# Nanobody mutations at the surface of a heme NO-binding domain protein

The target was a heme NO-binding domain-containing protein from Myxococcota, possibly a single domain of it: MRHVRGVLFVDYVRMLRSQKSVDWNKHLAPEDLPYLRMHIDPAEWYPMASFERMGNAILATVTRGELFPVQLWGRYSAAQLRAANPMLLAPNNPPETLSRFRVLRQTFFDFDALDVPLLHDDEVHIVVRYYMGTPAEEAAAYQTMGFFEGLLELAGARDVRAMFQDKSWEGDPRTLLVIRWTPPSPR

The starting binder was a 119-residue nanobody (VHH): EVQLVESGGGLVKPGGSLRLSCAASGFTFSDKSMFWFRQAPGKEREFVSAILISGSTFYADSVKGRFTISRDNAKNSLYLQMNSLRAEDTAVYYCVTYVRERGENVQYWGQGTLVTVSS

Here is the predicted structure of the unmutated complex.
């Protein structure tokens, strides 16, 4: 069974809790509902299937199919992850920060959710492997884009430009995220 | 065509307040989440606040508790109430929306309005 770390899971649960007018019985499985009322420990493991259903519920109710708000939420999640993992950030060093993330990523998922086939001084390629079906798949990809945009900016990257080169939700065999940036100015 | 026109910027002393407005046209305003971004001299553009079509609001940590985003769908207008202004709030403020075109997410930005917080 696939799992996700509570540091990521708690963000989705908090978003759901903030929507007090929504009947979550209509959007979640019965096994998901207790998470809305219980403490979510950032250090524990939670079911990836619950995480994916919560992502679908957020897309359907909070963003109503809009992807840019999900991308911005990804940027916020990078800041939260950095706060919870202070050693993740190599100040003014985007490639080292991404290298540290490559080491730490298995502490977030117990399966191969993301691959980084290329990492250069000013460019990274990321393959996204959590294929949750439409619409969640596209939303998850945009959240991932936002996360890395945010992480790179925290690490000092300038003029961050992200694009999907391959889009599995449009029939491509994979989702490939390409991000280019201008390295930090010397101090 | 999509047009976003900001107004309400100006010079204000620290601790002061301003209210920014953005007049929107060329799209169905109530169907789009709306955003404020800002760019300080020599810095990258940064997120300030969002109001989603659900009514949910979000704020950058640096402005939480001081800024309030709102919208009036009948007037096609977006607002940012900025209170307790600080020197670090000095920036050009942009009204932003996002439109899906030909499979791409296309950003639309206004011209911006300058806010200067200075003694």
């Amino acid at each position: 069974m696939r799992h996700v770390r509570g540091v990521l899971f708690v963000d989705y649960v908090r978003m759901l809790r903030s929507q007090k007018s929504v009947d979550w019985n209509k959007h979640l499985a019965p096994e998901d509902l207790p998470y809305l009322r219980m403490h979510i420990d950032p250090a524990e493991w939670y079911p990836m299937a619950s995480f994916e259903r919560m992502g679908n519920a957020i897309l359907a109710t909070v963003t109503r199919g809009e992807l840019f708000p999900v991308q911005l939420w990804g940027r916020y999640s990078a800041a939260q992850l950095r706060a919870a993992n202070p050693m993740l950030l190599a100040p003014n060093n985007p490639p080292e920060t991404l290298s540290r993330f490559r080491v730490l990523r298995q502490t977030f998922f117990d399966f191969d959710a993301l691959d980084v086939p290329l990492l250069h001084d000013d460019e990274v390629h990321i393959v996204v492997r959590y294929y949750m079906g439409t619409p969640a798949e596209e939303a998850a990809a945009y959240q991932t884009m936002g996360f890395f945009e945010g992480l790179l900016e925290l690490a000092g990257a300038r003029d961050v430009r992200a694009m999907f080169q391959d889009k599995s939700w449009e029939g491509d065999p994979r989702t490939l995220l390409v991000i280019r940036w201008t390295p930090p100015s010397p101090r | 065509e999509v047009q976003l026109v900001e107004s309400g910027g100006g010079l204000v002393k620290p601790g002061g307040s301003l209210r920014l407005s953005c007049a929107a046209s060329g799209f169905t305003f109530s169907d789009k989440s709306m955003f404020w971004f800002r760019q300080a001299p020599g810095k990258e553009r940064e997120f300030v606040s969002a109001i989603l079509i659900s009514g949910s609001t979000f704020y950058a940590d640096s402005v939480k508790g001081r800024f309030t985003i709102s919208r009036d769908n009948a007037k096609n207008s977006l607002y940012l109430q900025m209170n307790s202004l600080r020197a670090e709030d000095t920036a050009v403020y942009y009204c932003v929306t996002y439109v899906r075109e030909r499979g791409e997410n296309v950003q639309y930005w206004g011209q911006g309005t300058l806010v200067t917080v200075s003694s």

The site comprised helix and loop residues in the target's T61 to Q80 stretch, with others including M15, Q19, E138 and Y142. All structures and binding outcomes described here were computed, not measured. Numbering runs sequentially along each chain and follows no antibody scheme.

Each candidate was made from the baseline, the best design up to that point. The first baseline, the starting nanobody, could not be placed reliably on the target.

## The three binding loops

The first candidate combined K32R in CDR1 with R100N in CDR3; without a reliable pose, neither original residue had known partners. Computed binding went down. The candidate's placement was also uncertain, so contacts could not explain the decline.

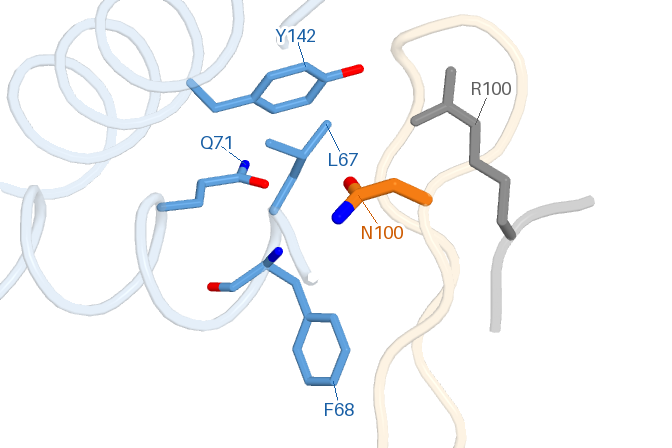
R100N near target L67, F68, Q71 and Y142, with the old binder laid onto the new pose (old side chain gray, new one orange, target residues blue). These views use one predicted model apiece and draw its polar contacts as dashes; a bond that most other predictions lack is treated as absent in the text.

S56K added a positive charge to CDR2, while G103V put a branched side chain on a flexible CDR3 position. The original contacts were again unknown. Computed binding fell, and no dependable pose emerged to show why.

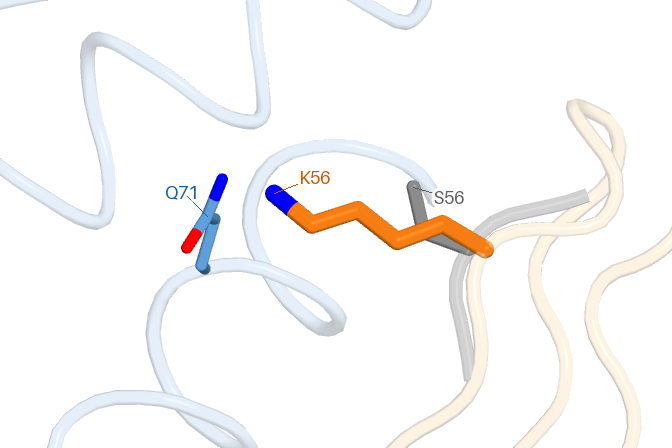
S56K near target Q71, with the old binder laid onto the new pose.

Y98R and R100I replaced an aromatic ring and moved a positive charge within CDR3, at positions with no assigned partners. The pair sent computed binding down, with no settled pose to interpret. The starting sequence remained the baseline.

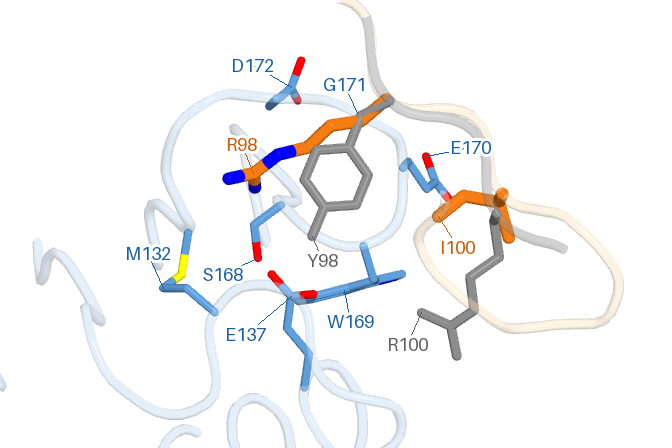
Y98R and R100I near target M132, E137 and S168 to D172, with the old binder laid onto the new pose.

D31E lengthened an acidic CDR1 side chain and S56A removed a CDR2 hydroxyl, both in unknown surroundings. Computed binding went up, and this candidate became the baseline. The nanobody now had a defined pose, in which its E31 grazed target E66 and its A56 brushed target Q19 and V62. Such marginal contacts did not explain the gain, and neither mutation could be credited alone.

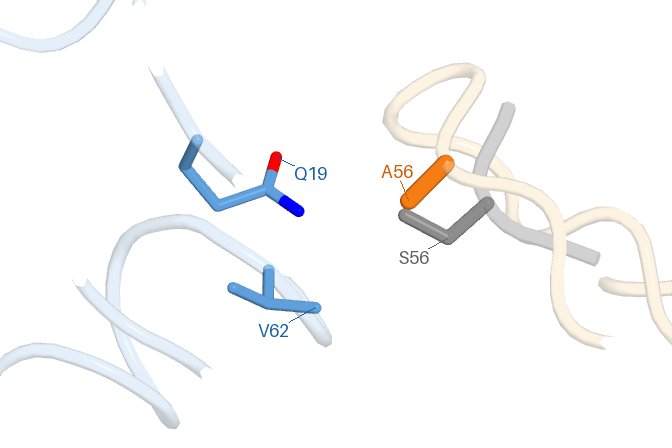
S56A beside target Q19 and V62.

## Around target E66 and F68

F35M in CDR1 was paired with I53Y in CDR2. Binder F35 had rested against target F68 and L72, and binder I53 against target R64 and E66. Computed binding went down sharply, and the pose became unreliable. Methionine may have replaced the flat ring poorly on that hydrophobic patch, or tyrosine may have been too bulky beside the target loop.

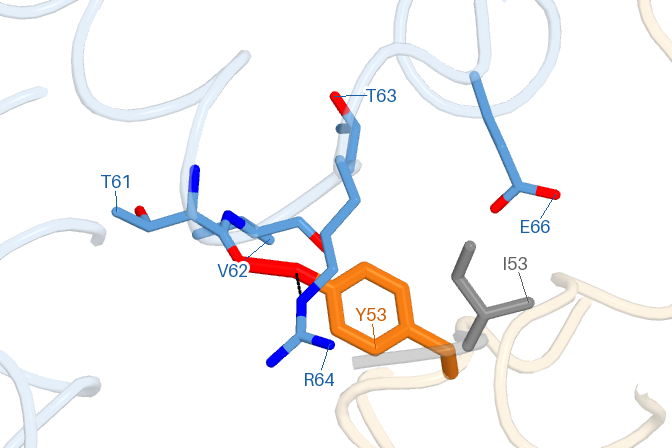
I53Y beside target T61 to R64 and E66.

The next candidate carried S33R and A56N. Binder S33 had hydrogen-bonded to target E66, including through a backbone contact, whereas A56 only skimmed target Q19 and V62. A large drop in computed binding followed, leaving no trustworthy placement. Arginine plausibly could not fit where the small serine had bonded, although A56N may have contributed.

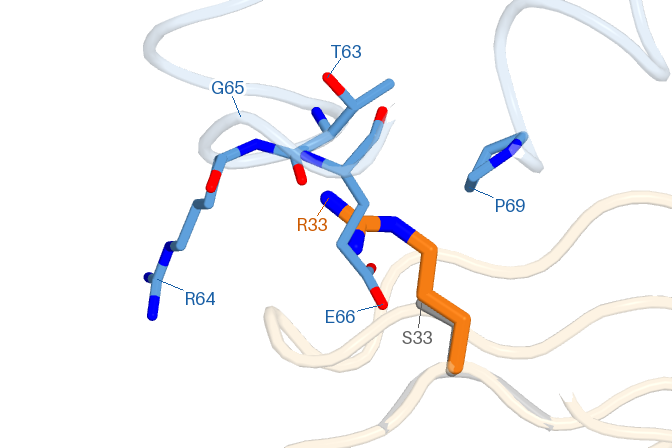
S33R near target T63 to E66 and P69, with the variant laid onto the earlier design's pose.

S33I was then combined with N105V in CDR3, replacing the serine bonded to target E66 and an asparagine lying against target F68. Computed binding again went far down, and the nanobody could not be positioned with confidence. Both new side chains lack hydrogen-bonding groups, so lost polar contacts were a plausible cause.

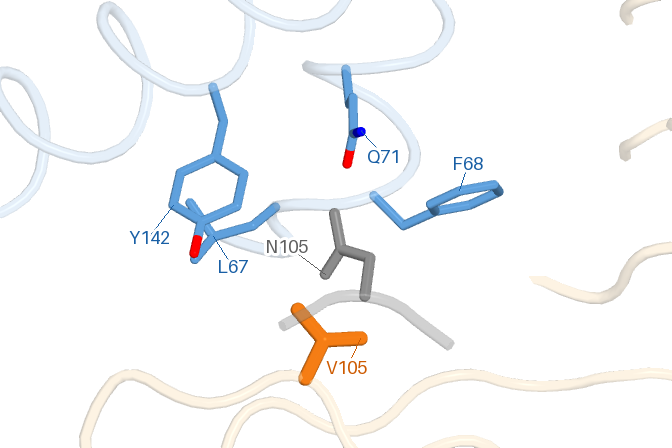
N105V beside target L67, F68, Q71 and Y142.

## Along CDR3

E101R reversed the charge of a binder residue that had no persistent contact with the target. Computed binding stayed about level, and the mutation was not kept. The arginine found no regular partner either, suggesting that charge mattered little here.

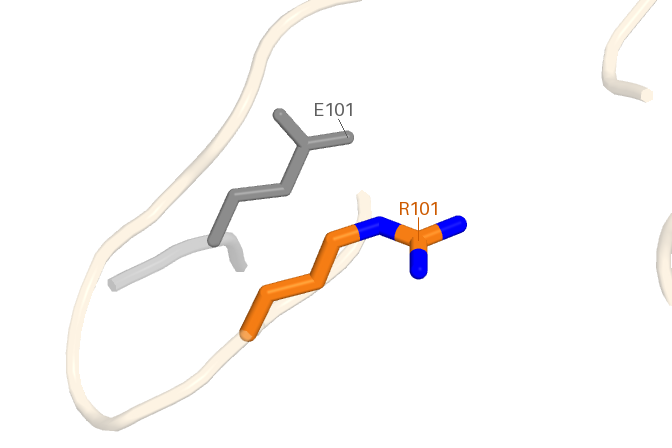
E101R, with no target residue close enough to be drawn.

Q107L exchanged a polar glutamine, which lay against target F68, for a hydrophobic residue of similar size. Computed binding went up by a large margin, and the mutation joined D31E and S56A in the baseline. Leucine still contacted F68 and probably suited its nonpolar ring better than an amide had. Contacts also shifted elsewhere: binder D61 now met target Y76 and binder R100 met target Y142, while binder S33 lost its backbone hydrogen bond with target E66. Some of the benefit may have come from this wider adjustment.

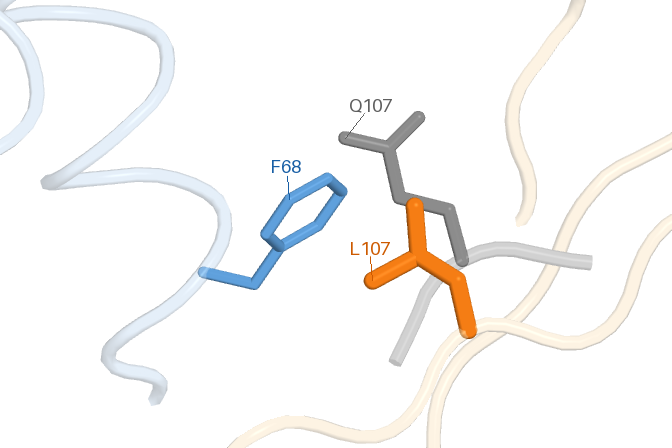
Q107L beside target F68.

## The target's V62 region and Y142 flank

S33T and L52K were made together. Binder S33 still had a hydrogen bond to target E66, and L52 in CDR2 sat against target V62, T63 and P69. Computed binding dropped steeply, with no reliable pose. Burying a charged lysine on this largely nonpolar surface would probably be costly, though threonine's extra methyl group could also have disturbed the bond to E66.

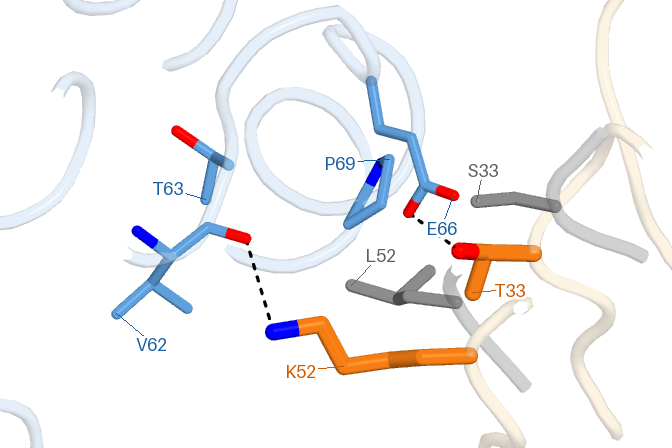
L52K and S33T beside target V62, T63, E66 and P69.

F58I and Y98L each replaced an aromatic side chain with an aliphatic one. Binder F58 had contacted target M15 and V62; binder Y98 had lain across target E66, F68 and P69 and hydrogen-bonded to E66. Computed binding went down heavily, and the placement became uncertain. The smaller residues probably covered less surface, and leucine could not supply tyrosine's hydroxyl, but the two effects were not separated.

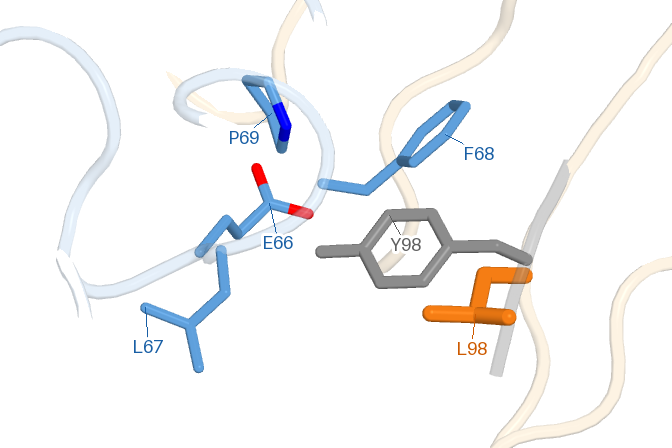
Y98L near target E66 to P69, with the variant laid onto the earlier design's pose.

A56V and G103E enlarged two small binder residues. A56 had lightly touched target Q19 and V62, and G103 had made a backbone hydrogen bond to target Y142. The result was a large fall in computed binding, although a pose persisted. Binder V56 settled against target V62, but E103 only grazed target Y142 and K167, without the hydrogen bond, and binder R100 no longer packed against Y142. This suggested that glycine allowed CDR3 to fit around Y142, though harm from A56V was not excluded.

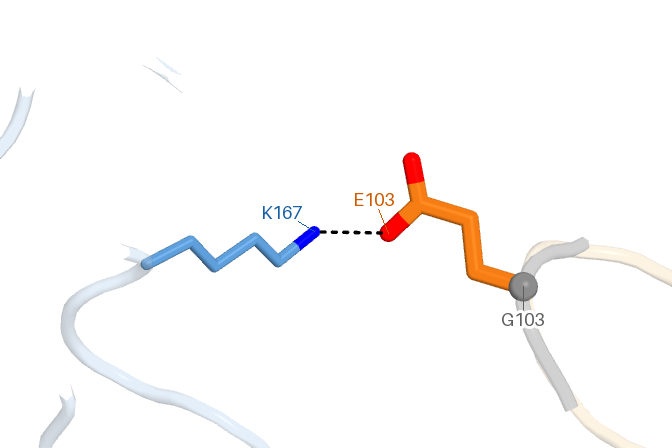
G103E near target K167, with the old binder laid onto the new pose.

Another candidate joined M34N in CDR1 to S54D in CDR2. M34 had no lasting target contact, while S54 hydrogen-bonded to the backbone of target V62 and leaned on target R64. Computed binding went far down, and no dependable pose remained. Aspartate normally cannot donate a hydrogen bond as serine's hydroxyl does. Alternatively, since the methionine usually points into a nanobody's core, its loss may have unsettled CDR1.

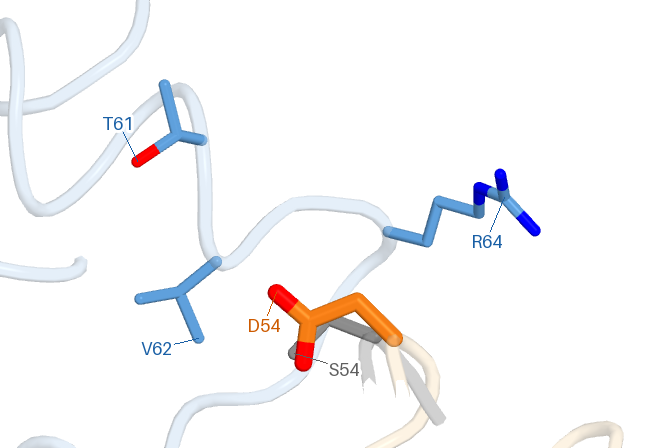
S54D beside target T61, V62 and R64.

K32R was tried again, now with I53L. Binder K32 had no consistent partner, and I53 lay against target R64 and E66. Computed binding went up, and both mutations entered the baseline. R32 also lacked a steady contact, and L53 packed against E66 alone, so these contacts offered no clear reason. Because K32R had earlier accompanied a decline, in a different pairing and background, its own effect remained unknown.

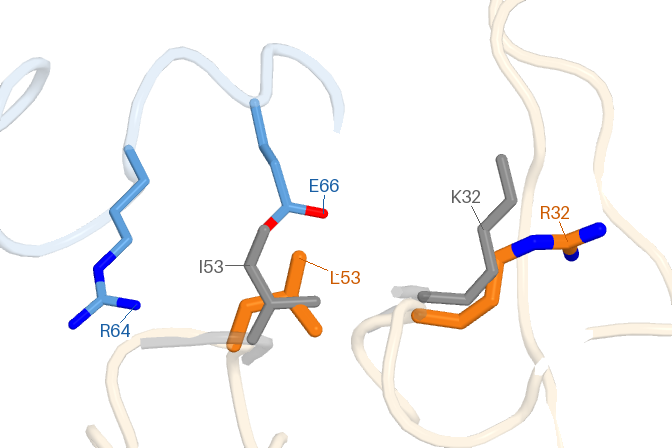
I53L and K32R, shown with target R64 and E66.

S54W and R100W placed tryptophans in CDR2 and CDR3. Binder S54 had touched target V62 and R64 and hydrogen-bonded to the V62 backbone. Binder R100 had lain against target L67 and Y142, with a hydrogen bond to Y142 and a salt bridge to target E138. Computed binding fell sharply, and the pose was no longer reliable. Tryptophan was probably too large at position 54 and could not keep the salt bridge at position 100; either might have sufficed.

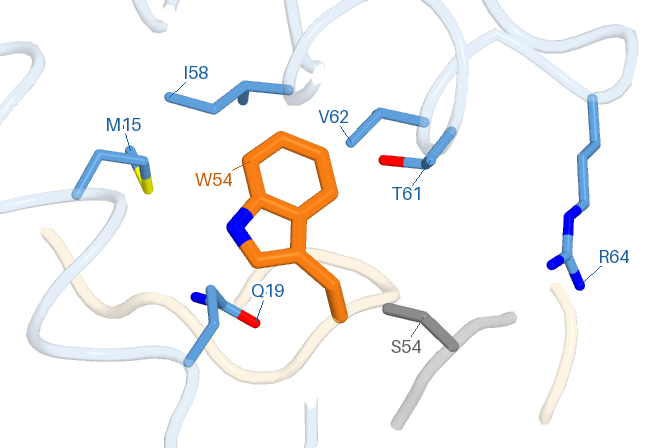
S54W among target M15, Q19, I58, T61, V62 and R64.

## The whole interface

The best design carried D31E, K32R, I53L, S56A and Q107L. Its computed binding was far above that of the start, and its interface was predicted with confidence.

Its sequence was: EVQLVESGGGLVKPGGSLRLSCAASGFTFSERSMFWFRQAPGKEREFVSAILLSGATFYADSVKGRFTISRDNAKNSLYLQMNSLRAEDTAVYYCVTYVRERGENVLYWGQGTLVTVSS

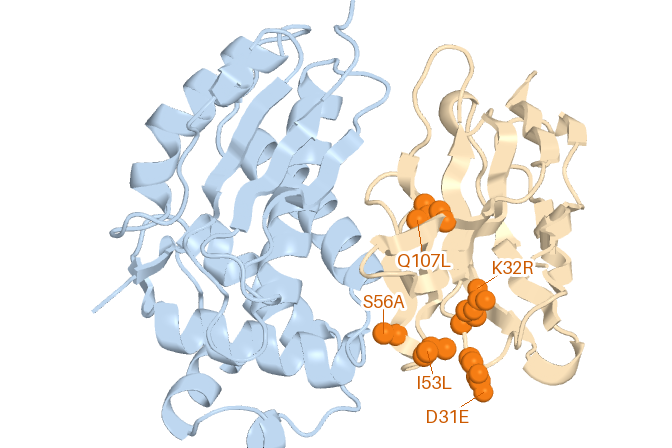
The final complex, with the target pale blue, the binder pale orange and the side chains that differ from the start as orange spheres.

The predictions favored hydrophobic cover for target F68, P69 and L72, supplied by binder F35, Y98 and L107 and by framework F37 and F47. Leucine at 107 was the only improvement traced to a single mutation. Binder N105 also lay against F68 while hydrogen-bonding to target Q71. Around target V62, the favored design had aliphatic L52 and aromatic F58, with L53 nearby against target E66.

The favored polar contacts came from a small serine at binder position 33 and the tyrosine at 98, both bonded to target E66, and a serine at 54 bonded to the target's V62 backbone. In CDR3, arginine at 100 engaged target E138 and Y142, and glycine at 103 made a backbone bond to Y142.

The predictions disfavored candidates that enlarged binder S33, S54 or G103, put a charge at 52, removed the rings at 35, 58 or 98, or replaced R100. Each of those mutations was tested alongside another, so the individual cautions are inferences. Reversing the charge at 101, which had no steady target partner, made little predicted difference.